The starting design is a 74-residue helical minibinder against a 2Fe-2S ferredoxin-type domain-containing protein from Agaricomycetidae.

Target sequence: MSNTKKFAVISSWHPPSSTVLQYSHAAQQADKIKLHFKNSQGTLIKMVEANEGDDILSIAHEHDIDLEGACEGSVACSTCHVILSPEHYDLLPEPEDNENDMLDMAFTLTDTSRLGCQVKLTRDLDGMTATLPSATRNMFVDGE

Starting design: PPSIYERMKEFIKKVLKRGMPEIYKIYEEKGEKEAFELFEKYRKEYGLSSPEDAERLAVIFRRRFPREFKKYVR

The binder rests on the target through helices 1 and 4. On helix 1, Y5 and I12 lie against target M139 and D104, respectively. On helix 4, R56 hydrogen-bonds to the target backbone at D104, A106 and F107, while V59 and I60 cover target L109. Binder R62, R64 and K71 pair with target acids, and R63 hydrogen-bonds to target N100 and S113. All structures and outcomes here are computed, and none has been checked by experiment.

The first candidate, Y5L+K9Y, produces essentially unaltered predicted binding. The pose shifts: L5 lies against target D104 and F140 instead of M139, and Y9 hydrogen-bonds to target D104. Binder I12 and K71 lose their contacts, so gains and losses may cancel. The starting design remains the working design.

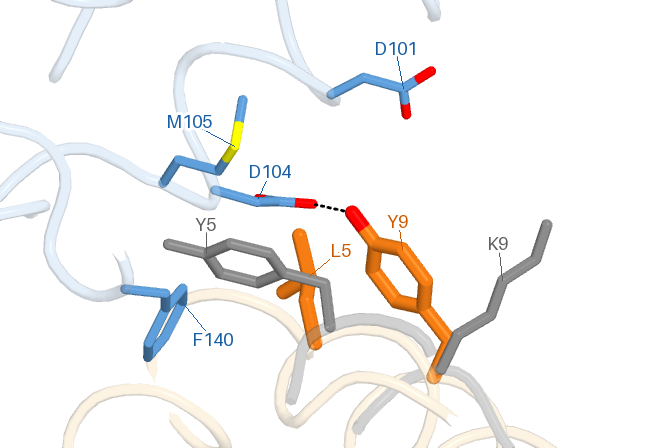
Y5L+K9Y near target D104, M105 and F140, with old side chains gray, new ones orange and target residues blue. The close-ups each come from a single predicted structure, whose polar contacts are dashed; the text follows the consensus of the predictions, so the two can differ.

M8Y+L16F+R67I is predicted to bind more tightly than the working design. None of the replaced residues had a steady contact. Y8 now meets target F140 and I67 meets target E94, while F16 stays clear. The added packing plausibly helps, though no edit is isolated. All three are carried forward.

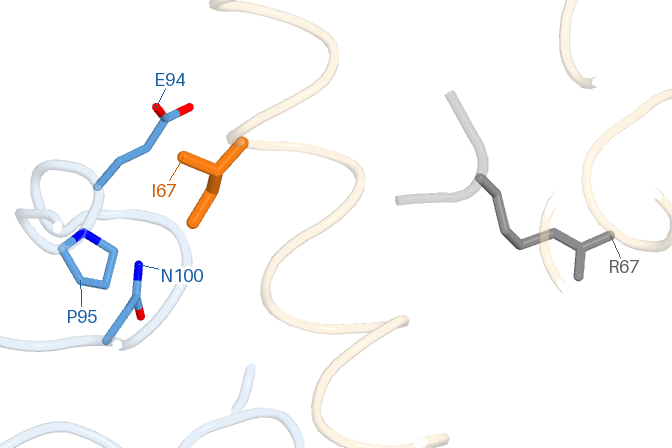
R67I beside target E94, P95 and N100.

For I4L+R64E+E68D, predicted affinity falls sharply, and no reliable pose emerges. Binder I4 had touched target F140, and E68 sat near the like-charged target D97. The likeliest cause is E64, which puts an acid where arginine paired with target D101 and D104. The edits are dropped.

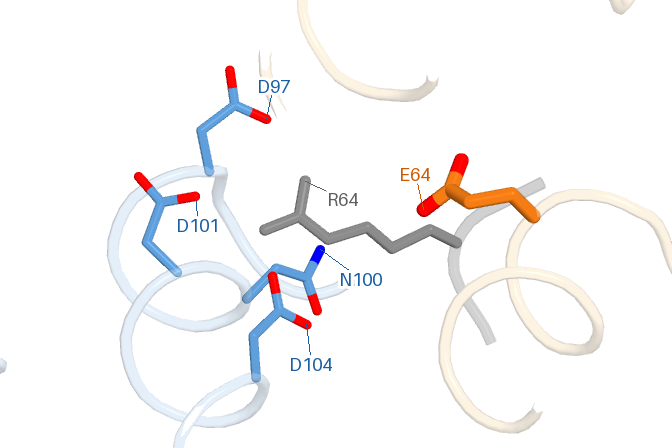
R64E overlaid on the earlier pose, near target N100, D101 and D104.

Taken together, R62H+R64H+K70Y appears to disfavor binding strongly in the model, which cannot place the candidate with confidence. The original residues formed salt bridges to target D111, D101, D104 and E94. Mostly neutral histidine and uncharged tyrosine are probably poor partners for these acids. The working design stands.

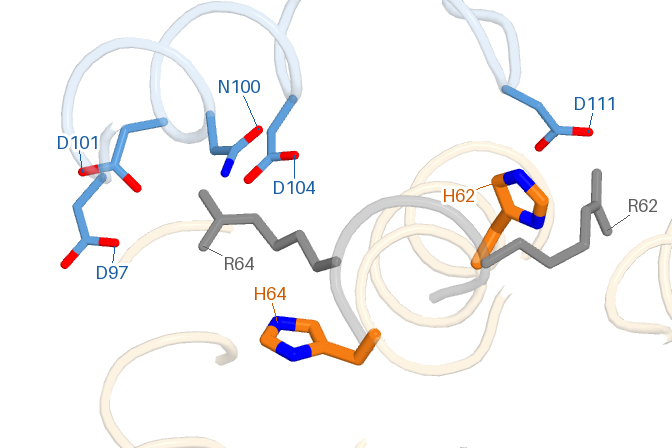
R64H+R62H overlaid on the earlier pose, near target D101, D104 and D111.

What R56K+I67R produces is weaker predicted binding. K56 keeps the hydrogen bonds to the target backbone but leaves target M139. R67 gives up the contact with target E94, and the nearby salt bridges of binder K70 and K71 disappear. Either site could be responsible, and neither edit is kept.

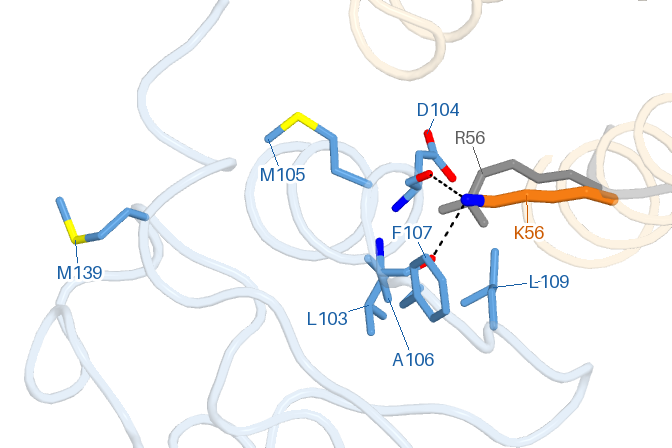
R56K beside target D104, A106 and M139.

R56L+I67R is expected to bind far less tightly than the working design, with no dependable pose. It differs from the previous candidate only at binder position 56, so leucine fares worse there than lysine. Its inability to donate a side-chain hydrogen bond to the target backbone may contribute. It is set aside.

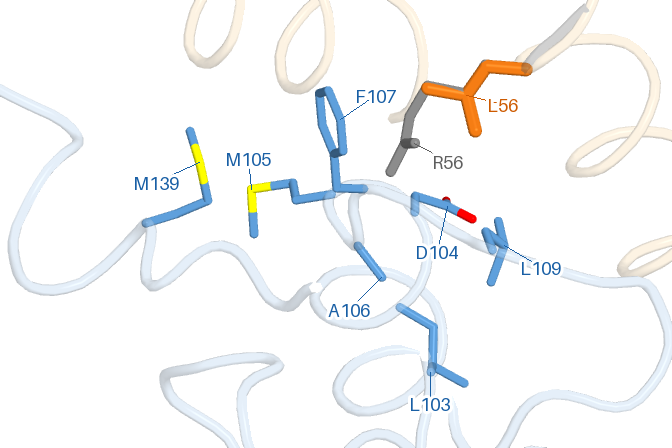
R56L beside target D104, A106 and L109.

For I67Y+K71H, computed affinity falls. Y67 only grazes target E94, where isoleucine packed, and H71 lacks the lysine's salt bridge to target D97. Binder K70 also loses target E94, suggesting that this end of helix 4 loosens. The working design is unchanged.

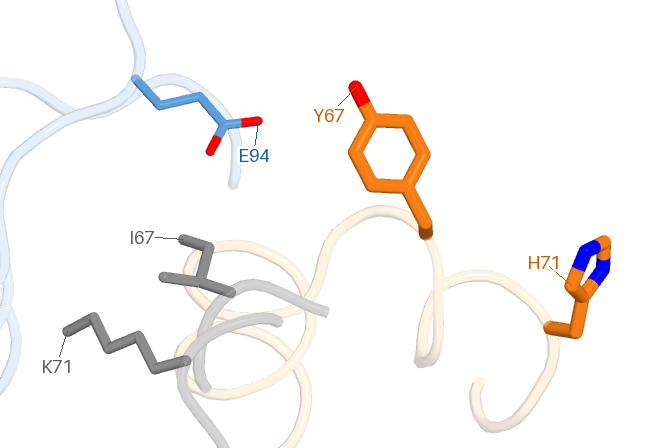
I67Y+K71H beside target E94, with the old binder overlaid on the new pose.

As a set, R56Q+R64Q+K70A appears strongly unfavorable to predicted binding and leaves the pose uncertain. Glutamine can still hydrogen-bond, but the candidate gives up the positive charges that paired with target D101, D104 and E94. Polarity alone seems insufficient on this acidic surface. None of the edits is retained.

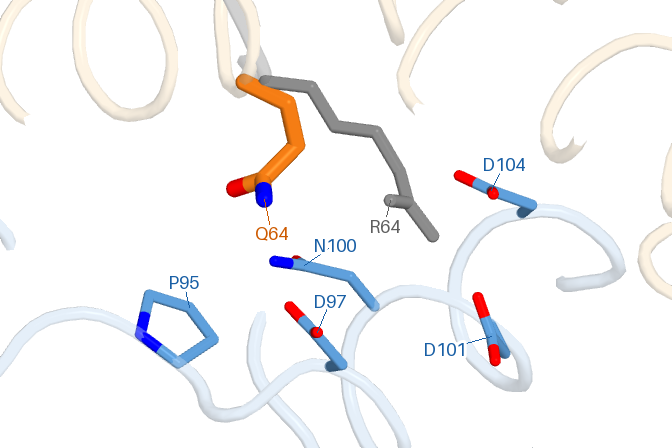
R64Q overlaid on the earlier pose, near target N100, D101 and D104.

R56S+K71S produces much weaker predicted binding, without a trustworthy pose. Serine is probably too short to reproduce either R56's reach to the target backbone and M139 or K71's pairing with target D97. The candidate is discarded.

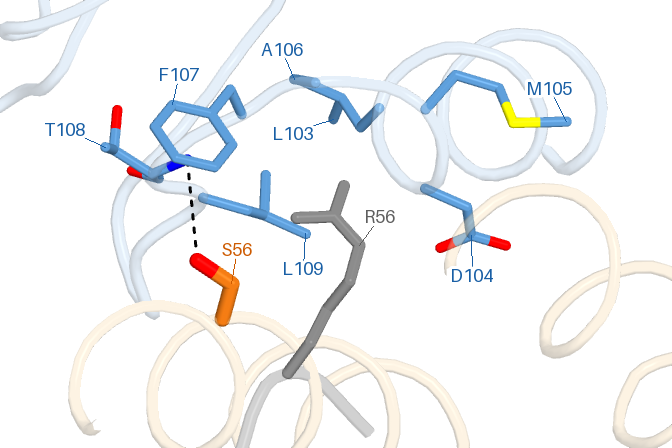
R56S beside target D104, A106 and F107.

R56A+R62K is modelled as binding less tightly than the working design. K62 preserves the salt bridge to target D111, whereas A56 makes no steady contact, which points to position 56 as the likelier cost. Binder R63 gains a salt bridge to target D104, perhaps compensating in part. Neither edit is kept.

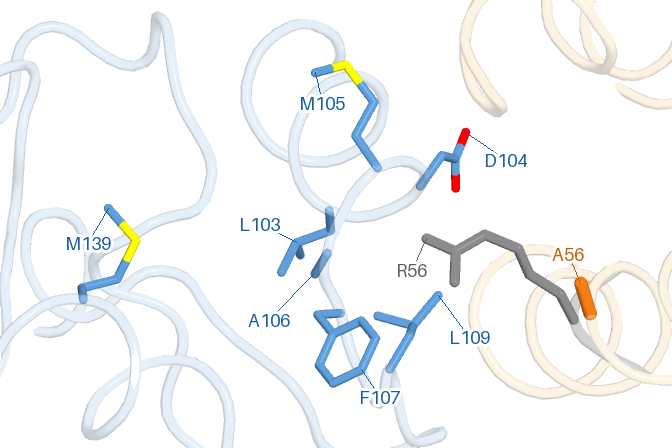
R56A beside target D104, A106 and M139.

For R56I+R63Q, predicted affinity drops steeply and the placement becomes unreliable. Isoleucine cannot replace R56's side-chain hydrogen bonds. Glutamine is shorter than R63, which stretched along target L103, L109 and D111 and bonded to N100 and S113. Both losses may matter, and the working design stays.

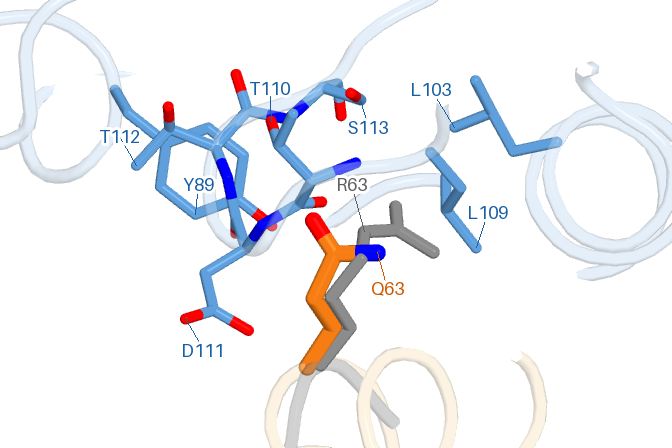
R63Q overlaid on the earlier pose, near target L103, L109 and D111.

Taken as a pair, R56H+I60N appears to favor binding in the prediction. H56 retains a hydrogen bond to the backbone of target D104 and its contact with M139, and adds packing on M105 and L109. N60 hydrogen-bonds to target D104, where isoleucine only packed. Binder Y8 also gains target M105, although R63 loses D111 and S113. A compact polar ring and an amide seem to suit this mix of backbone, acid and hydrophobic side chains. This becomes the working design.

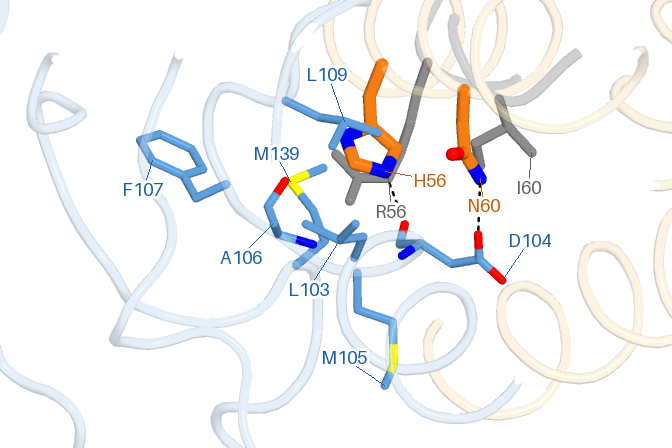
R56H+I60N beside target D104, M105, L109 and M139.

What H56M+R63Q produces is far weaker predicted binding, with no settled pose. Methionine offers packing but lacks histidine's hydrogen-bond donor, and glutamine cannot form the salt bridge that R63 now makes with target D104. The two effects cannot be separated, and both edits are dropped.

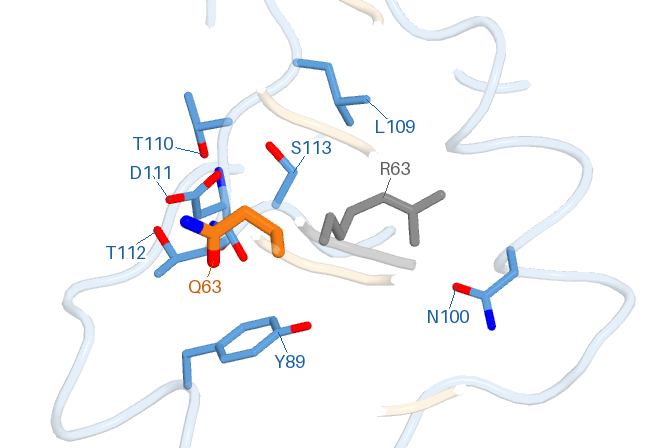
R63Q overlaid on the earlier pose, near target N100, L109 and D111.

R18G+Y72R is expected to bind more tightly than the working design. Neither position, in a loop and on helix 4 respectively, touches the target steadily before or after. Binder H56 and R63 even lose some interactions, so the contacts do not explain the gain. Both edits are carried forward.

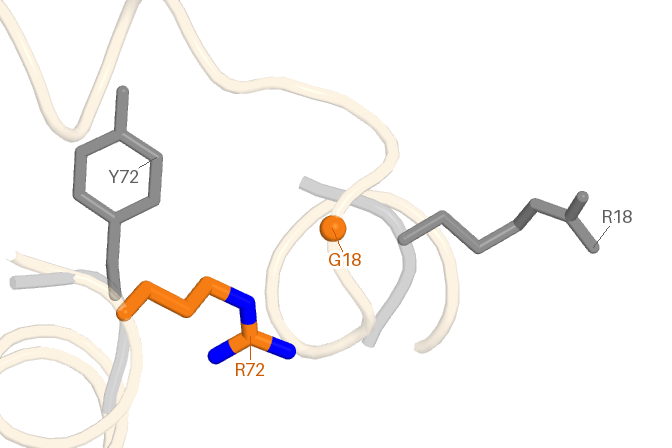
R18G+Y72R, with no target residue close enough to be drawn.

For I26V+S49D, computed affinity rises. Binder position 26 lies in helix 2 and position 49 in a loop, and neither has a steady target contact in either form. The contacts offer no explanation, though an indirect effect on the fold is possible. Both edits join the working design.

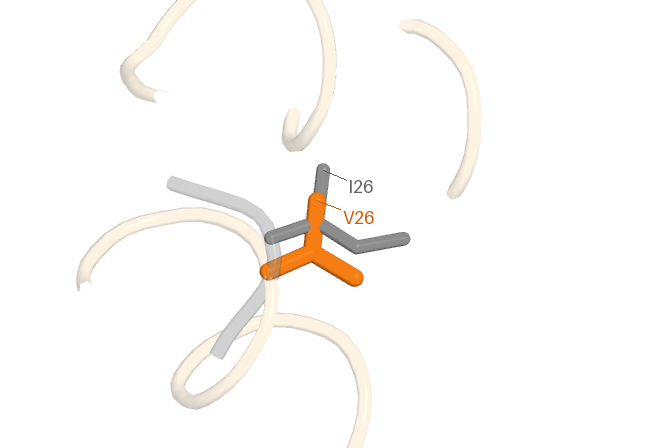
I26V, with no target residue close enough to be drawn.

In combination, R63A+R64D+K70E appears to disfavor modelled binding severely, and no credible pose remains. R63 had paired with target D104, R64 with D101 and D104, and K70 with E94. Removing one charge and reversing the others probably turns attraction into repulsion. The working design holds.

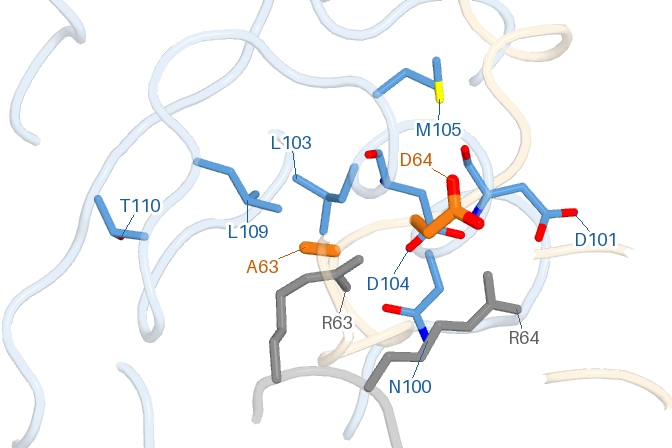
R63A+R64D overlaid on the earlier pose, near target N100, D101 and D104.

V59N+R63S+R64M produces much weaker predicted binding, again without a reliable placement. Asparagine puts a polar group where valine lay against target L109 and T110. Serine and methionine remove the salt bridges to target D101 and D104, suggesting that lost charge is costly even without reversal. The edits are not adopted.

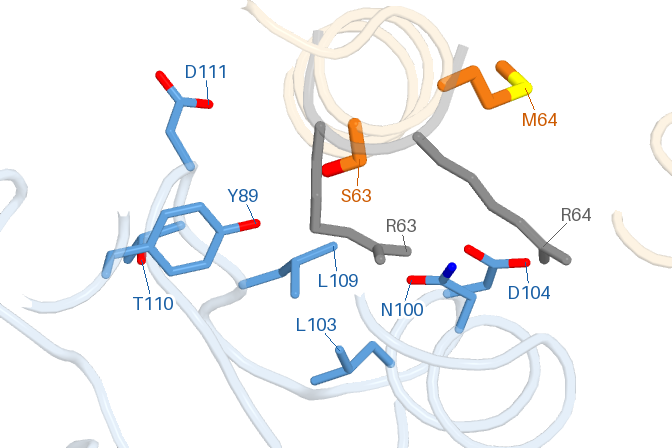
R63S+R64M overlaid on the earlier pose, near target N100, L103 and D104.

Y8M+N60I, which restores two starting residues, is predicted to bind far less tightly than the working design. M8 touches target F140 but, unlike tyrosine, misses M105. I60 packs against target D104 without asparagine's hydrogen bond to its backbone. Binder Y5 and H56 also lose target M105, so poorer coverage of that methionine may contribute. The reversions are not kept.

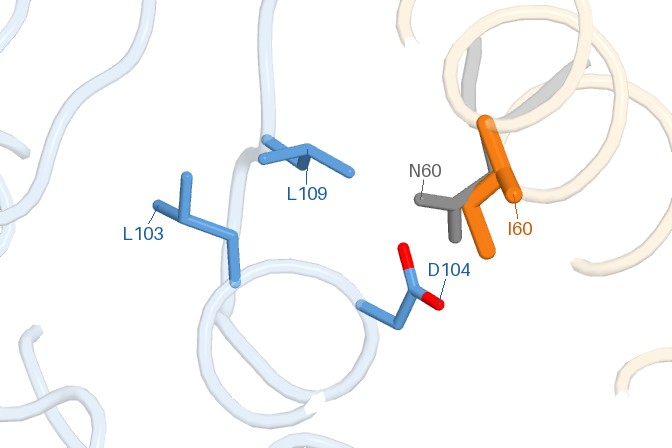
N60I beside target L103, D104 and L109.

The best design overall carries M8Y+L16F+R18G+I26V+S49D+R56H+I60N+R67I+Y72R. Its predicted binding is far better than that of the starting design, and its interface is modelled with confidence.

Final design: PPSIYERYKEFIKKVFKGGMPEIYKVYEEKGEKEAFELFEKYRKEYGLDSPEDAEHLAVNFRRRFPIEFKKRVR

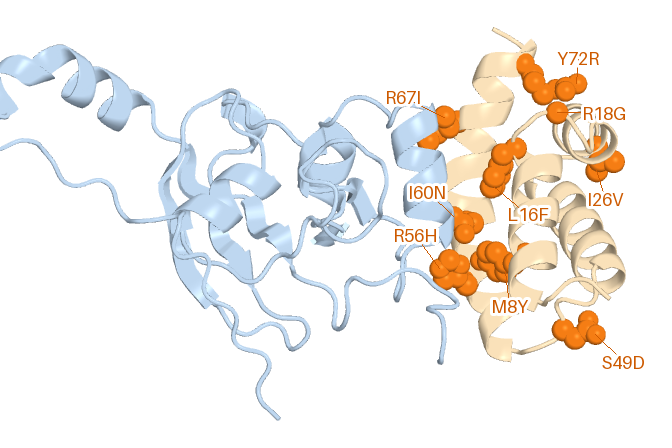
The final complex, with the target pale blue, the binder pale orange and side chains that differ from the start as orange spheres.

The predictions favor a binder that answers this target's acids with positive charge along helix 4. Binder R63 and R64 appear central, engaging target N100, D101 and D104, and every candidate that replaces either fares far worse, although always alongside other edits. Binder K70 and K71 pair with target E94 and D97, and either arginine or lysine at position 62 reaches target D111.

The target's hydrophobic patch appears to want close packing: binder I4, Y5 and Y8 around target F140 and M105, and V59 against target L109 and T110. Binder I67 adds packing on target E94. Between the patch and the acids, the predictions favor H56, which both packs and hydrogen-bonds to the backbone, together with N60 as a polar partner for target D104. They argue against acidic or neutral residues at binder positions 63 and 64, very small or purely hydrophobic side chains at 56, and returning 8 and 60 together to methionine and isoleucine.